Designing a nanobody against a phage tail terminator protein

The target was a phage tail terminator protein from Thermodesulfobacteriota, or possibly one domain of it. The site spanned a face of strands and a neighbouring loop and helix, mixing hydrophobic and charged side chains.

The target sequence: MDLLADRESIITALQGGVTAAKSVEPFAGDITELLRDTAKKPSLHVLYAGGNYGKQRIMGGASISAPTRKVWTILIAASGRRSNADTSTDVLALIAAIGEALTGLKLDTSRRLWPLQDEHLLGKNGVLIHGYDFEVEKEV

The starting nanobody: DVQLVESGGGLVQPGGSLRLSCAASESIAGWRMLAWYRQGPGEQRELVAVILGQTVPWYADSVKGRFTISRDNAKNMVYLLMSNLRPEDTAVYYCNRNENAPWGQGTQVTVSS

A model of the two together, with the target as the first chain:
């Protein structure tokens, strides 16, 4: 499994499918820059969330000791207010476009992305951050 | 409902240290974000520290270099290590996973000579 190649595939799919995003890039680890209200918003930031326990949704199975999941998070950083004509993109529209771009995306012949959950995370400085998780599902 | 119980507050002298703890009623391993907030007397609740994903910290400018957020998924605990405390750090401190989740009671930190 090549995490760098997987990230490139995700970024490429988002660039092609989420045209309302002003930028799509790897998350650089700088939350201060993520929260800066700039003309580059809305922006998407691709974060490998790690092989951690995932919350079981409606996929079934006991979640008491869930197996390690490989999860990619798309961070949506959107301006809630801007000084010129409102160019804020509706976060709901971005969520829908991300879902269309990434649901079922083939990472290789045996693995594809599948949506797991999305949720609001935080807001500060007129910027809100929303997270949208995708798990790597292995086909038989 | 997820419940969060903050503890570890108390009265401390300026320059002192405290470690705040936050116990969750369910596994935090899948939580994408964990944060500490504080609310001073007559003030709005403000964001103090965030851990995004498993390892990426952020701190408000007023506490950077003095506070450290951490998570221990095995114990379902979130911590805030506070050092070099100042009177302006006096507040009720809350932890949460996002702004929409229910708030706990918080833990009082008082920094006074």
């Amino acid at each position: 499994m090549d995490l760098l190649a997987d990230r490139e595939s995700i970024i490429t799919a988002l660039q092609g499918g989420v045209t309302a995003a002003k930028s799509v890039e790897p998350f650089a680890g700088d939350i201060t820059e993520l929260l800066r209200d700039t003309a580059k918003k809305p922006s998407l930031h691709v974060l490998y969330a790690g092989g951690n326990y995932g919350k079981q949704r409606i996929m079934g199975g006991a979640s008491i000791s869930a197996p390690t999941r490989k999860v990619w998070t798309i961070l949506i950083a959107a301006s809630g207010r801007r000084s010129n004509a409102d160019t804020s993109t509706d976060v709901l529209a971005l969520i829908a476009a991300i879902g269309e771009a990434l649901t079922g995306l083939k990472l290789d012949t045996s693995r594809r992305l599948w949506p797991l959950q999305d949720e609001h995370l935080l807001g500060k400085n007129g910027v809100l951050i929303h997270g949208y998780d995708f798990e790597v599902e292995k086909e038989v | 409902d997820v419940q969060l119980v903050e503890s570890g507050g108390g009265l401390v002298q300026p320059g002192g240290s405290l470690r705040l703890s936050c116990a969750a009623s369910e596994s935090i391993a899948g939580w994408r974000m964990l944060a500490w907030y504080r609310q001073g007397p007559g003030e709005q609740r403000e964001l103090v520290a965030v851990i995004l994903g498993q390892t990426v910290p952020w701190y408000a400018d007023s506490v950077k270099g003095r506070f450290t957020i951490s998570r221990d998924n095995a114990k379902n605990m979130v911590y805030l290590l506070m050092s070099n405390l100042r009177p302006e750090d006096t507040a009720v401190y809350y932890c949460n996973r996002n702004e929409n989740a229910p708030w706990g009671q918080g833990t009082q930190v008082t920094v006074s000579s």

Residues are numbered sequentially along each chain, without an antibody numbering scheme. At the start, the nanobody's CDR2 loop lay against the target's Phe27 to Thr32 region, while CDR1 and CDR3 met the strand around Glu119 to Gly123. Every structure and effect on binding here came from a prediction model, and none was measured. Each mutant was built on the best design so far and compared with it.

The first mutant, Trp58→Val in CDR2, ranked worse. The tryptophan had rested against the target's Ile31, Thr32 and Lys124 and hydrogen-bonded to Thr32. Valine has neither that reach nor a polar group, which may be why the model could no longer place the nanobody with confidence.

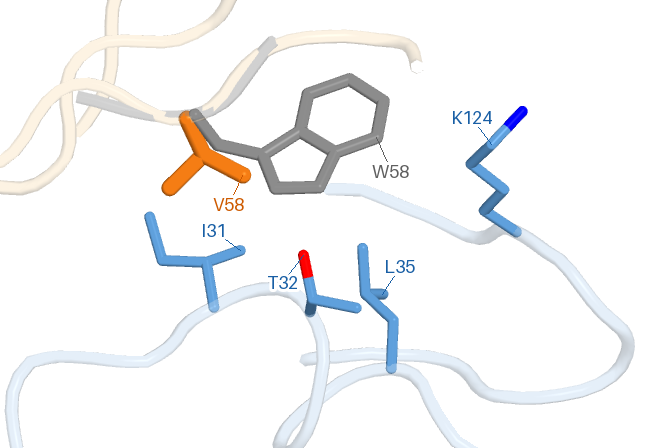
Trp58→Val laid onto the earlier pose, with the old side chain in gray, the new one in orange and the target's Ile31, Thr32, Leu35 and Lys124 in blue. In every panel, a dashed line is a polar contact in that particular model; the text counts only contacts that most of the models share.

Changing Asn98→Ile and Asn100→Thr in CDR3 gave a predicted loss. Ile98 touched the target's Glu119, but lacked asparagine's hydrogen bond to it and its contact with Leu121. Position 100 only grazed the target's His120 either way. A greasy side chain beside a carboxylate is a plausible cause, though the changes were not separated.

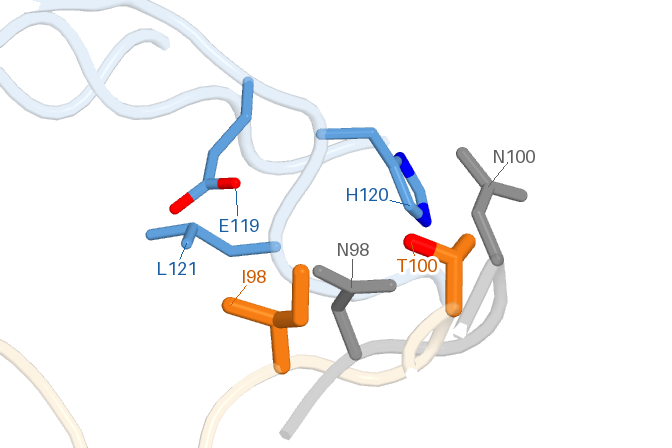
Asn98→Ile and Asn100→Thr with the target's Glu119, His120 and Leu121.

With Val50→Tyr and Leu52→His in CDR2, predicted affinity was far lower. Val50 had met the target's Leu122, and Leu52 had nestled among Phe27, Ile31 and Leu75. The mutant had no reliable placement, perhaps because bulkier, more polar rings fitted this hydrophobic patch poorly.

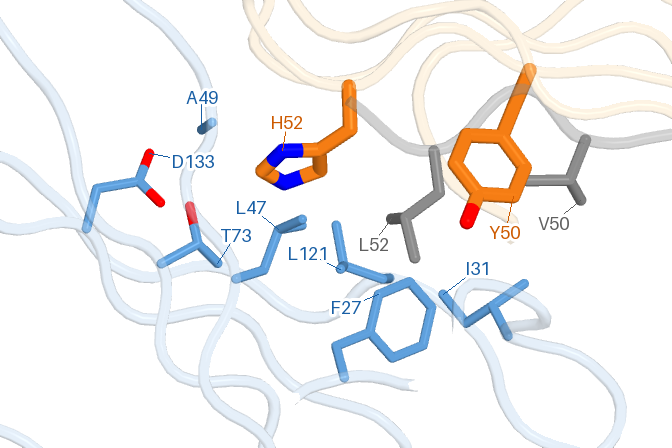
Val50→Tyr and Leu52→His among target residues including Phe27, Ile31 and Leu121.

Shrinking the same pair, with Val50→Ser and Leu52→Ala, also ranked far worse. Again the model found no convincing arrangement. These short side chains probably left the target's hydrophobic patch poorly covered, though neither position could be blamed alone.

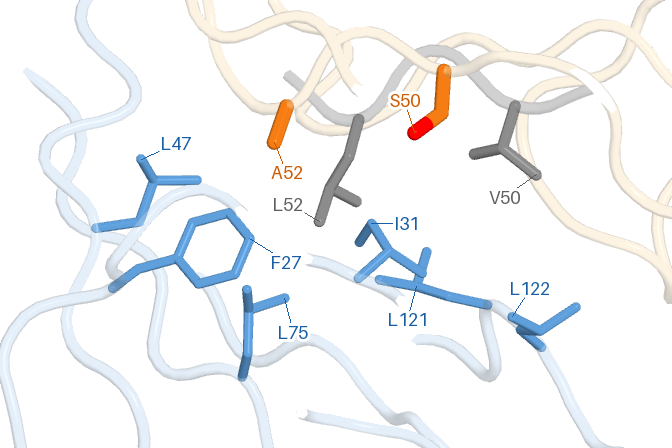
Val50→Ser and Leu52→Ala near the target's Phe27, Ile31, Leu75 and Leu122.

A mutant combining Arg32→Tyr in CDR1 with Gln54→Leu in CDR2 was predicted to bind worse. Arginine had formed salt bridges with the target's Glu119 and Asp133. Tyrosine lay against Thr73, Leu121, Gly131 and Asp133, but had no positive charge to offer, which may explain the loss. Position 54 stayed peripheral, while the nanobody's Val56 lost the target's Gly29 and its Trp58 lost Lys124.

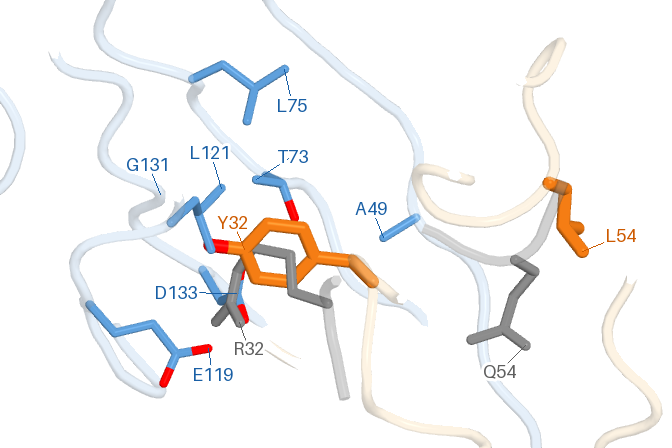
Arg32→Tyr and Gln54→Leu with target residues including Ala49, Glu119 and Asp133.

Val50→Ile on its own brought a predicted gain. Valine had packed against the target's Leu122, whereas isoleucine only brushed Leu122 and Ile31, so the contacts did not readily explain the result. A slightly longer aliphatic side chain may simply have suited those hydrophobic neighbours. This mutant became the best design so far.

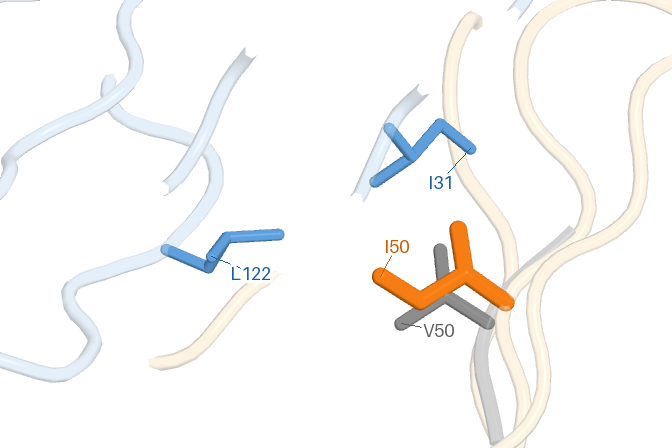
Val50→Ile beside the target's Ile31 and Leu122.

Trp58→Tyr ranked far lower. The pose shifted, and tyrosine lay on the target's Phe27 and Gly29 instead of Ile31, Thr32 and Lys124. The nanobody's Arg32 lost its salt bridge to Glu119, its Met33 left Leu122, and its Asp61 came near the target's like-charged Asp30. New contacts elsewhere did not compensate. Together with the valine result, this suggested that tryptophan's broad ring and hydrogen bond helped hold the pose.

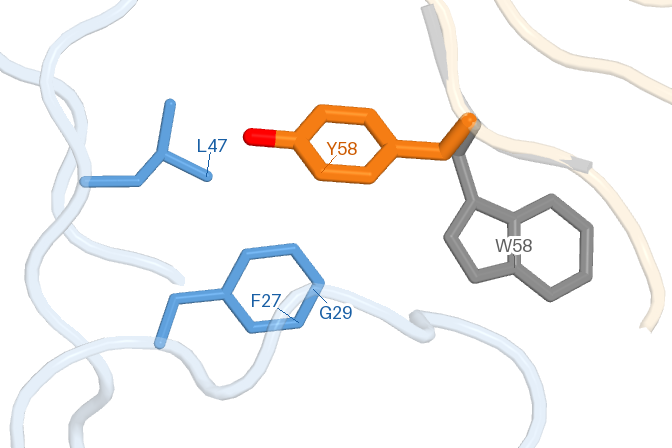
Trp58→Tyr with the target's Phe27, Gly29 and Leu47, the old nanobody laid onto the new pose.

Predicted affinity was lower for Asn98→His. Histidine kept the hydrogen bond to the target's Glu119 and the contact with Leu121, and added packing against Glu119. The contacts offered no clear reason for the loss, although the ring may have been too bulky here.

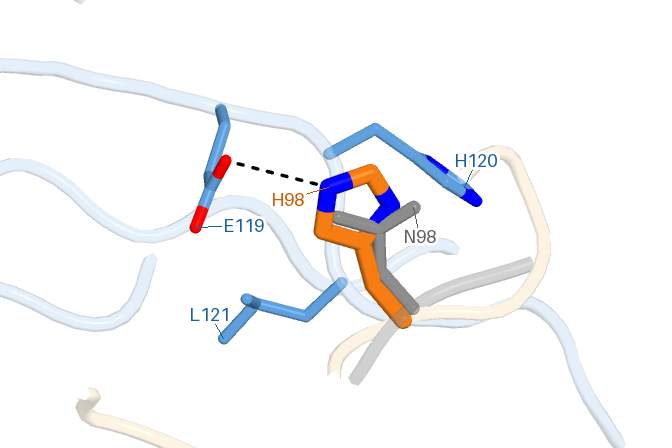
Asn98→His next to the target's Glu119, His120 and Leu121.

Asn98→Tyr with Glu99→Met produced a large predicted loss. Asn98 had hydrogen-bonded to the target's Glu119. Glu99 had bonded to His120 and the backbone of Gly123, packed against Leu122, and paired backbone to backbone with Leu121. The mutant's placement was uncertain, and larger or greasier side chains may have disrupted this polar network.

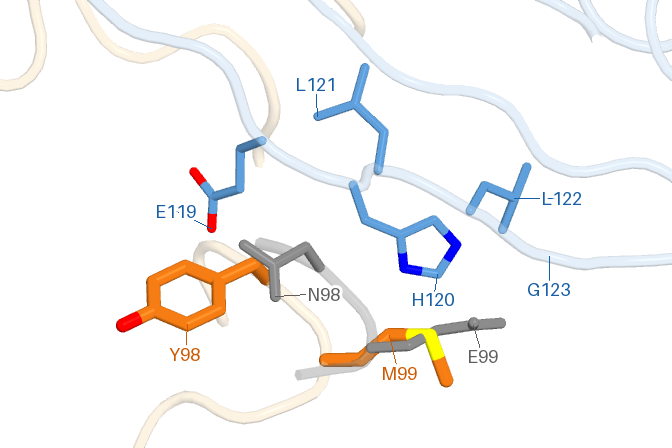
Asn98→Tyr and Glu99→Met along the target's strand from Glu119 to Gly123.

Gly30→Pro in CDR1 ranked about the same. Glycine had only skimmed the target's Tyr53, and proline made no lasting contact, so there was apparently little to lose. The best design so far kept its glycine.

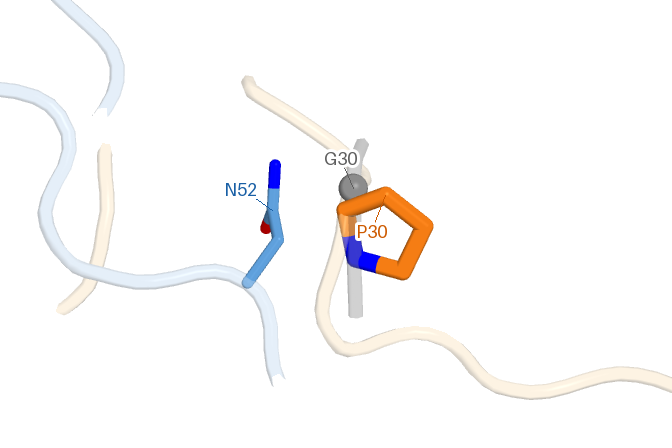
Gly30→Pro near the target's Asn52.

The Arg97→Ile mutant in CDR3 was predicted to bind worse. Arginine had made a salt bridge with the target's Glu119, while isoleucine had no consistent contact. The nanobody's Val56 also slipped off Phe27. The loss fitted a need for a long, positive side chain facing that acid.

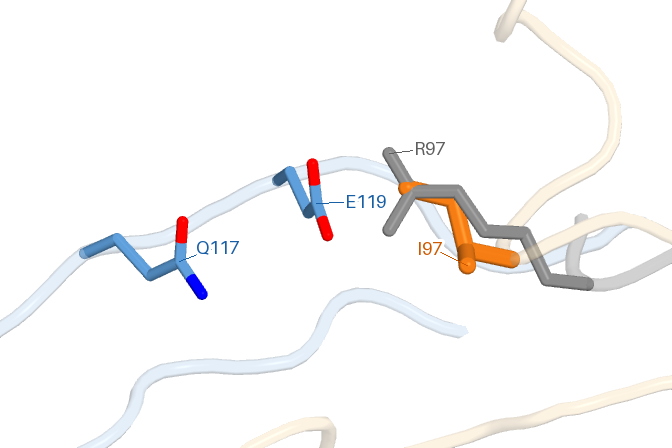
Arg97→Ile with the target's Gln117 and Glu119.

Gly30→Arg together with Pro57→Asn in CDR2 ranked lower. The new arginine pressed against the target's Arg69, where the like charges probably repelled, and Asn57 lost proline's light touch on Ile31. The nanobody's Val56 also left Phe27 and Gly29, and its Trp58 no longer packed on Thr32. Either change could have contributed.

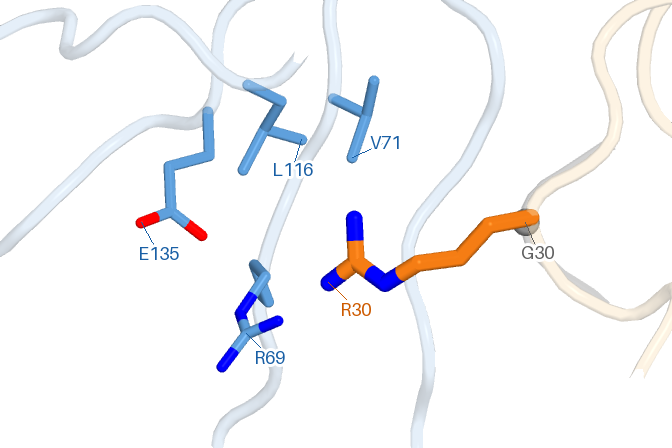
Gly30→Arg near the target's Arg69, Val71, Leu116 and Glu135.

For Asn98→Ser with Glu99→Asp, predicted affinity was higher. Serine hydrogen-bonded to the backbone of the target's His120, replacing asparagine's bond to Glu119, and aspartate kept all of glutamate's interactions. Elsewhere, the nanobody's framework Leu47 now packed against Lys124, its Ile50 against Leu122 and its Asn100 against His120. Shorter polar side chains may have let the loop settle closer to the strand. Both changes were carried forward.

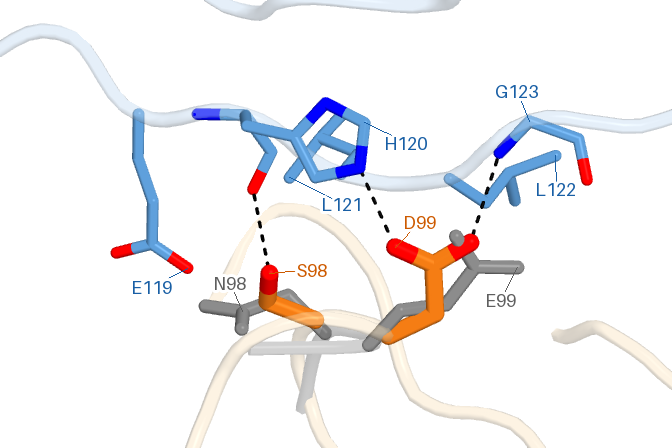
Asn98→Ser and Glu99→Asp along the target's Glu119, His120, Leu121, Leu122 and Gly123.

The CDR2 pair Val56→Tyr and Pro57→Thr ranked better. Tyrosine kept valine's contacts with the target's Phe27 and Gly29, and traded Ile31 for the target's Leu47. The nanobody's Ile50 now packed against Ile31, while position 57 still only grazed it. The gain came despite the nanobody's Arg32 losing Gln117 and its salt bridge to Glu119, and its Trp58 losing Leu35. The ring's wider reach was a plausible cause, though threonine may have helped. This became the best design so far.

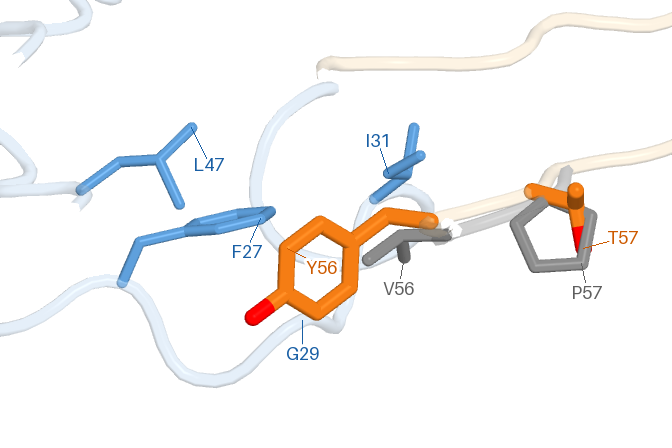
Val56→Tyr and Pro57→Thr beside the target's Phe27, Gly29, Ile31 and Leu47.

Tyr56→Pro was predicted to bind far worse. Proline retained none of tyrosine's contacts with the target's Phe27, Gly29 and Leu47. The nanobody's Thr57 picked up Phe27 and a backbone hydrogen bond to Ile31, but its Ile50 lost Leu122 and its Leu52 lost Ile31. Proline probably both removed useful surface and reshaped the loop.

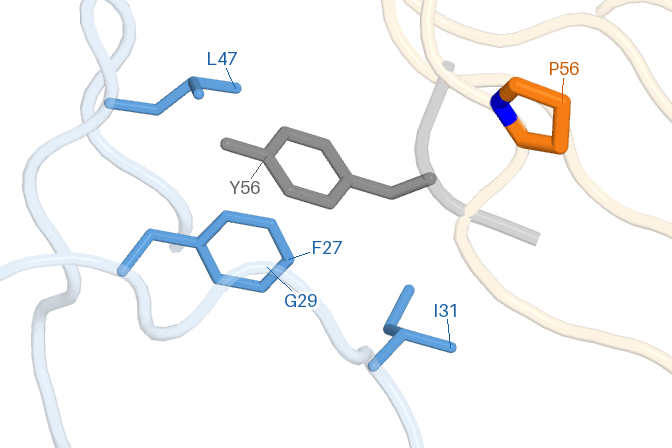
Tyr56→Pro with the target's Phe27, Gly29, Ile31 and Leu47.

Arg97→His with Asp99→Trp gave a predicted loss. Histidine made only glancing contact with the target's Glu119, where arginine had formed a salt bridge. Trp99 lay along His120, Leu122 and Gly123 and made backbone hydrogen bonds to His120 and Leu121, but lacked aspartate's carboxylate. The nanobody's Ser98 switched its hydrogen bond from His120 to Glu119. Extra packing apparently could not replace the charged groups.

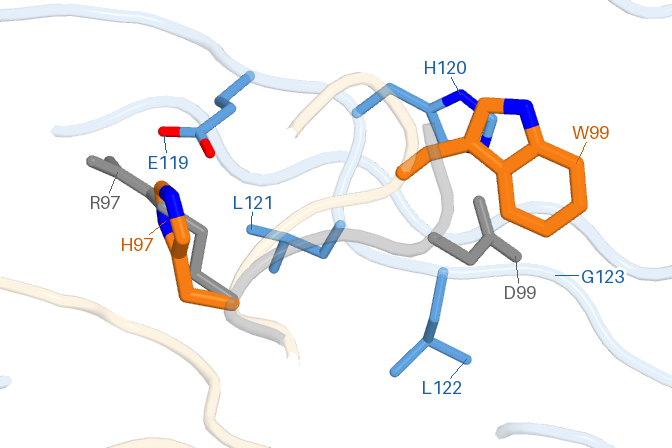
Arg97→His and Asp99→Trp by the target's Glu119 to Gly123, the old nanobody laid onto the new pose.

Tyr56→Leu combined with Asn100→Gln ranked worse. Leucine still covered the target's Phe27 and Gly29 but did not reach its Leu47, while glutamine packed on His120 as asparagine had. The nanobody's Ile50 lost Ile31, and its Ser98 lost the hydrogen bond to His120's backbone. This fitted a preference for the larger ring at 56, without isolating it.

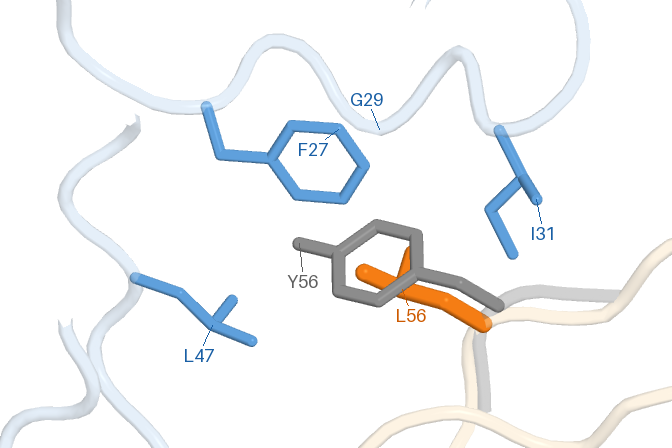
Tyr56→Leu with the target's Phe27, Gly29, Ile31 and Leu47.

The best design overall carried Val50→Ile, Val56→Tyr, Pro57→Thr, Asn98→Ser and Glu99→Asp. It ranked far better than the start, and its interface was predicted with confidence.

The final sequence: DVQLVESGGGLVQPGGSLRLSCAASESIAGWRMLAWYRQGPGEQRELVAIILGQTYTWYADSVKGRFTISRDNAKNMVYLLMSNLRPEDTAVYYCNRSDNAPWGQGTQVTVSS

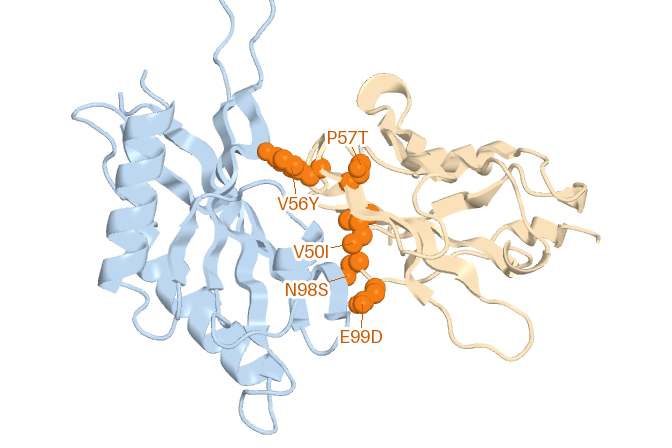
The final complex, with the target in pale blue, the nanobody in pale orange and the side chains that differ from the start as orange spheres.

On the hydrophobic part of this site, the predictions favored aliphatic and aromatic side chains from CDR2. The nanobody's Ile50 and Leu52 covered the target's Phe27, Ile31, Leu75 and Leu122, its Tyr56 spanned Phe27, Gly29 and Leu47, and its Trp58 lay across Ile31, Thr32 and Lys124 with a hydrogen bond to Thr32. The nanobody's Met33, never varied, added packing on Leu121 and Leu122.

Along the strands, the predictions favored charge and short polar groups. Arginines at nanobody positions 32 and 97 paired with the target's Asp133 and Glu119, respectively, while Ser98 and Asp99 hydrogen-bonded along the target's His120 to Gly123. The preferences at 32, 52 and 99, and for Tyr56 and Ser98, rested largely on paired changes and were less certain.

The predictions argued against replacing Trp58, even with tyrosine, against very small or bulky polar residues at 50 and 52 together, and against proline at 56. They also disfavored removing either arginine, putting large or greasy side chains at 98 and 99, and, more tentatively, placing a positive charge at 30 beside the target's Arg69.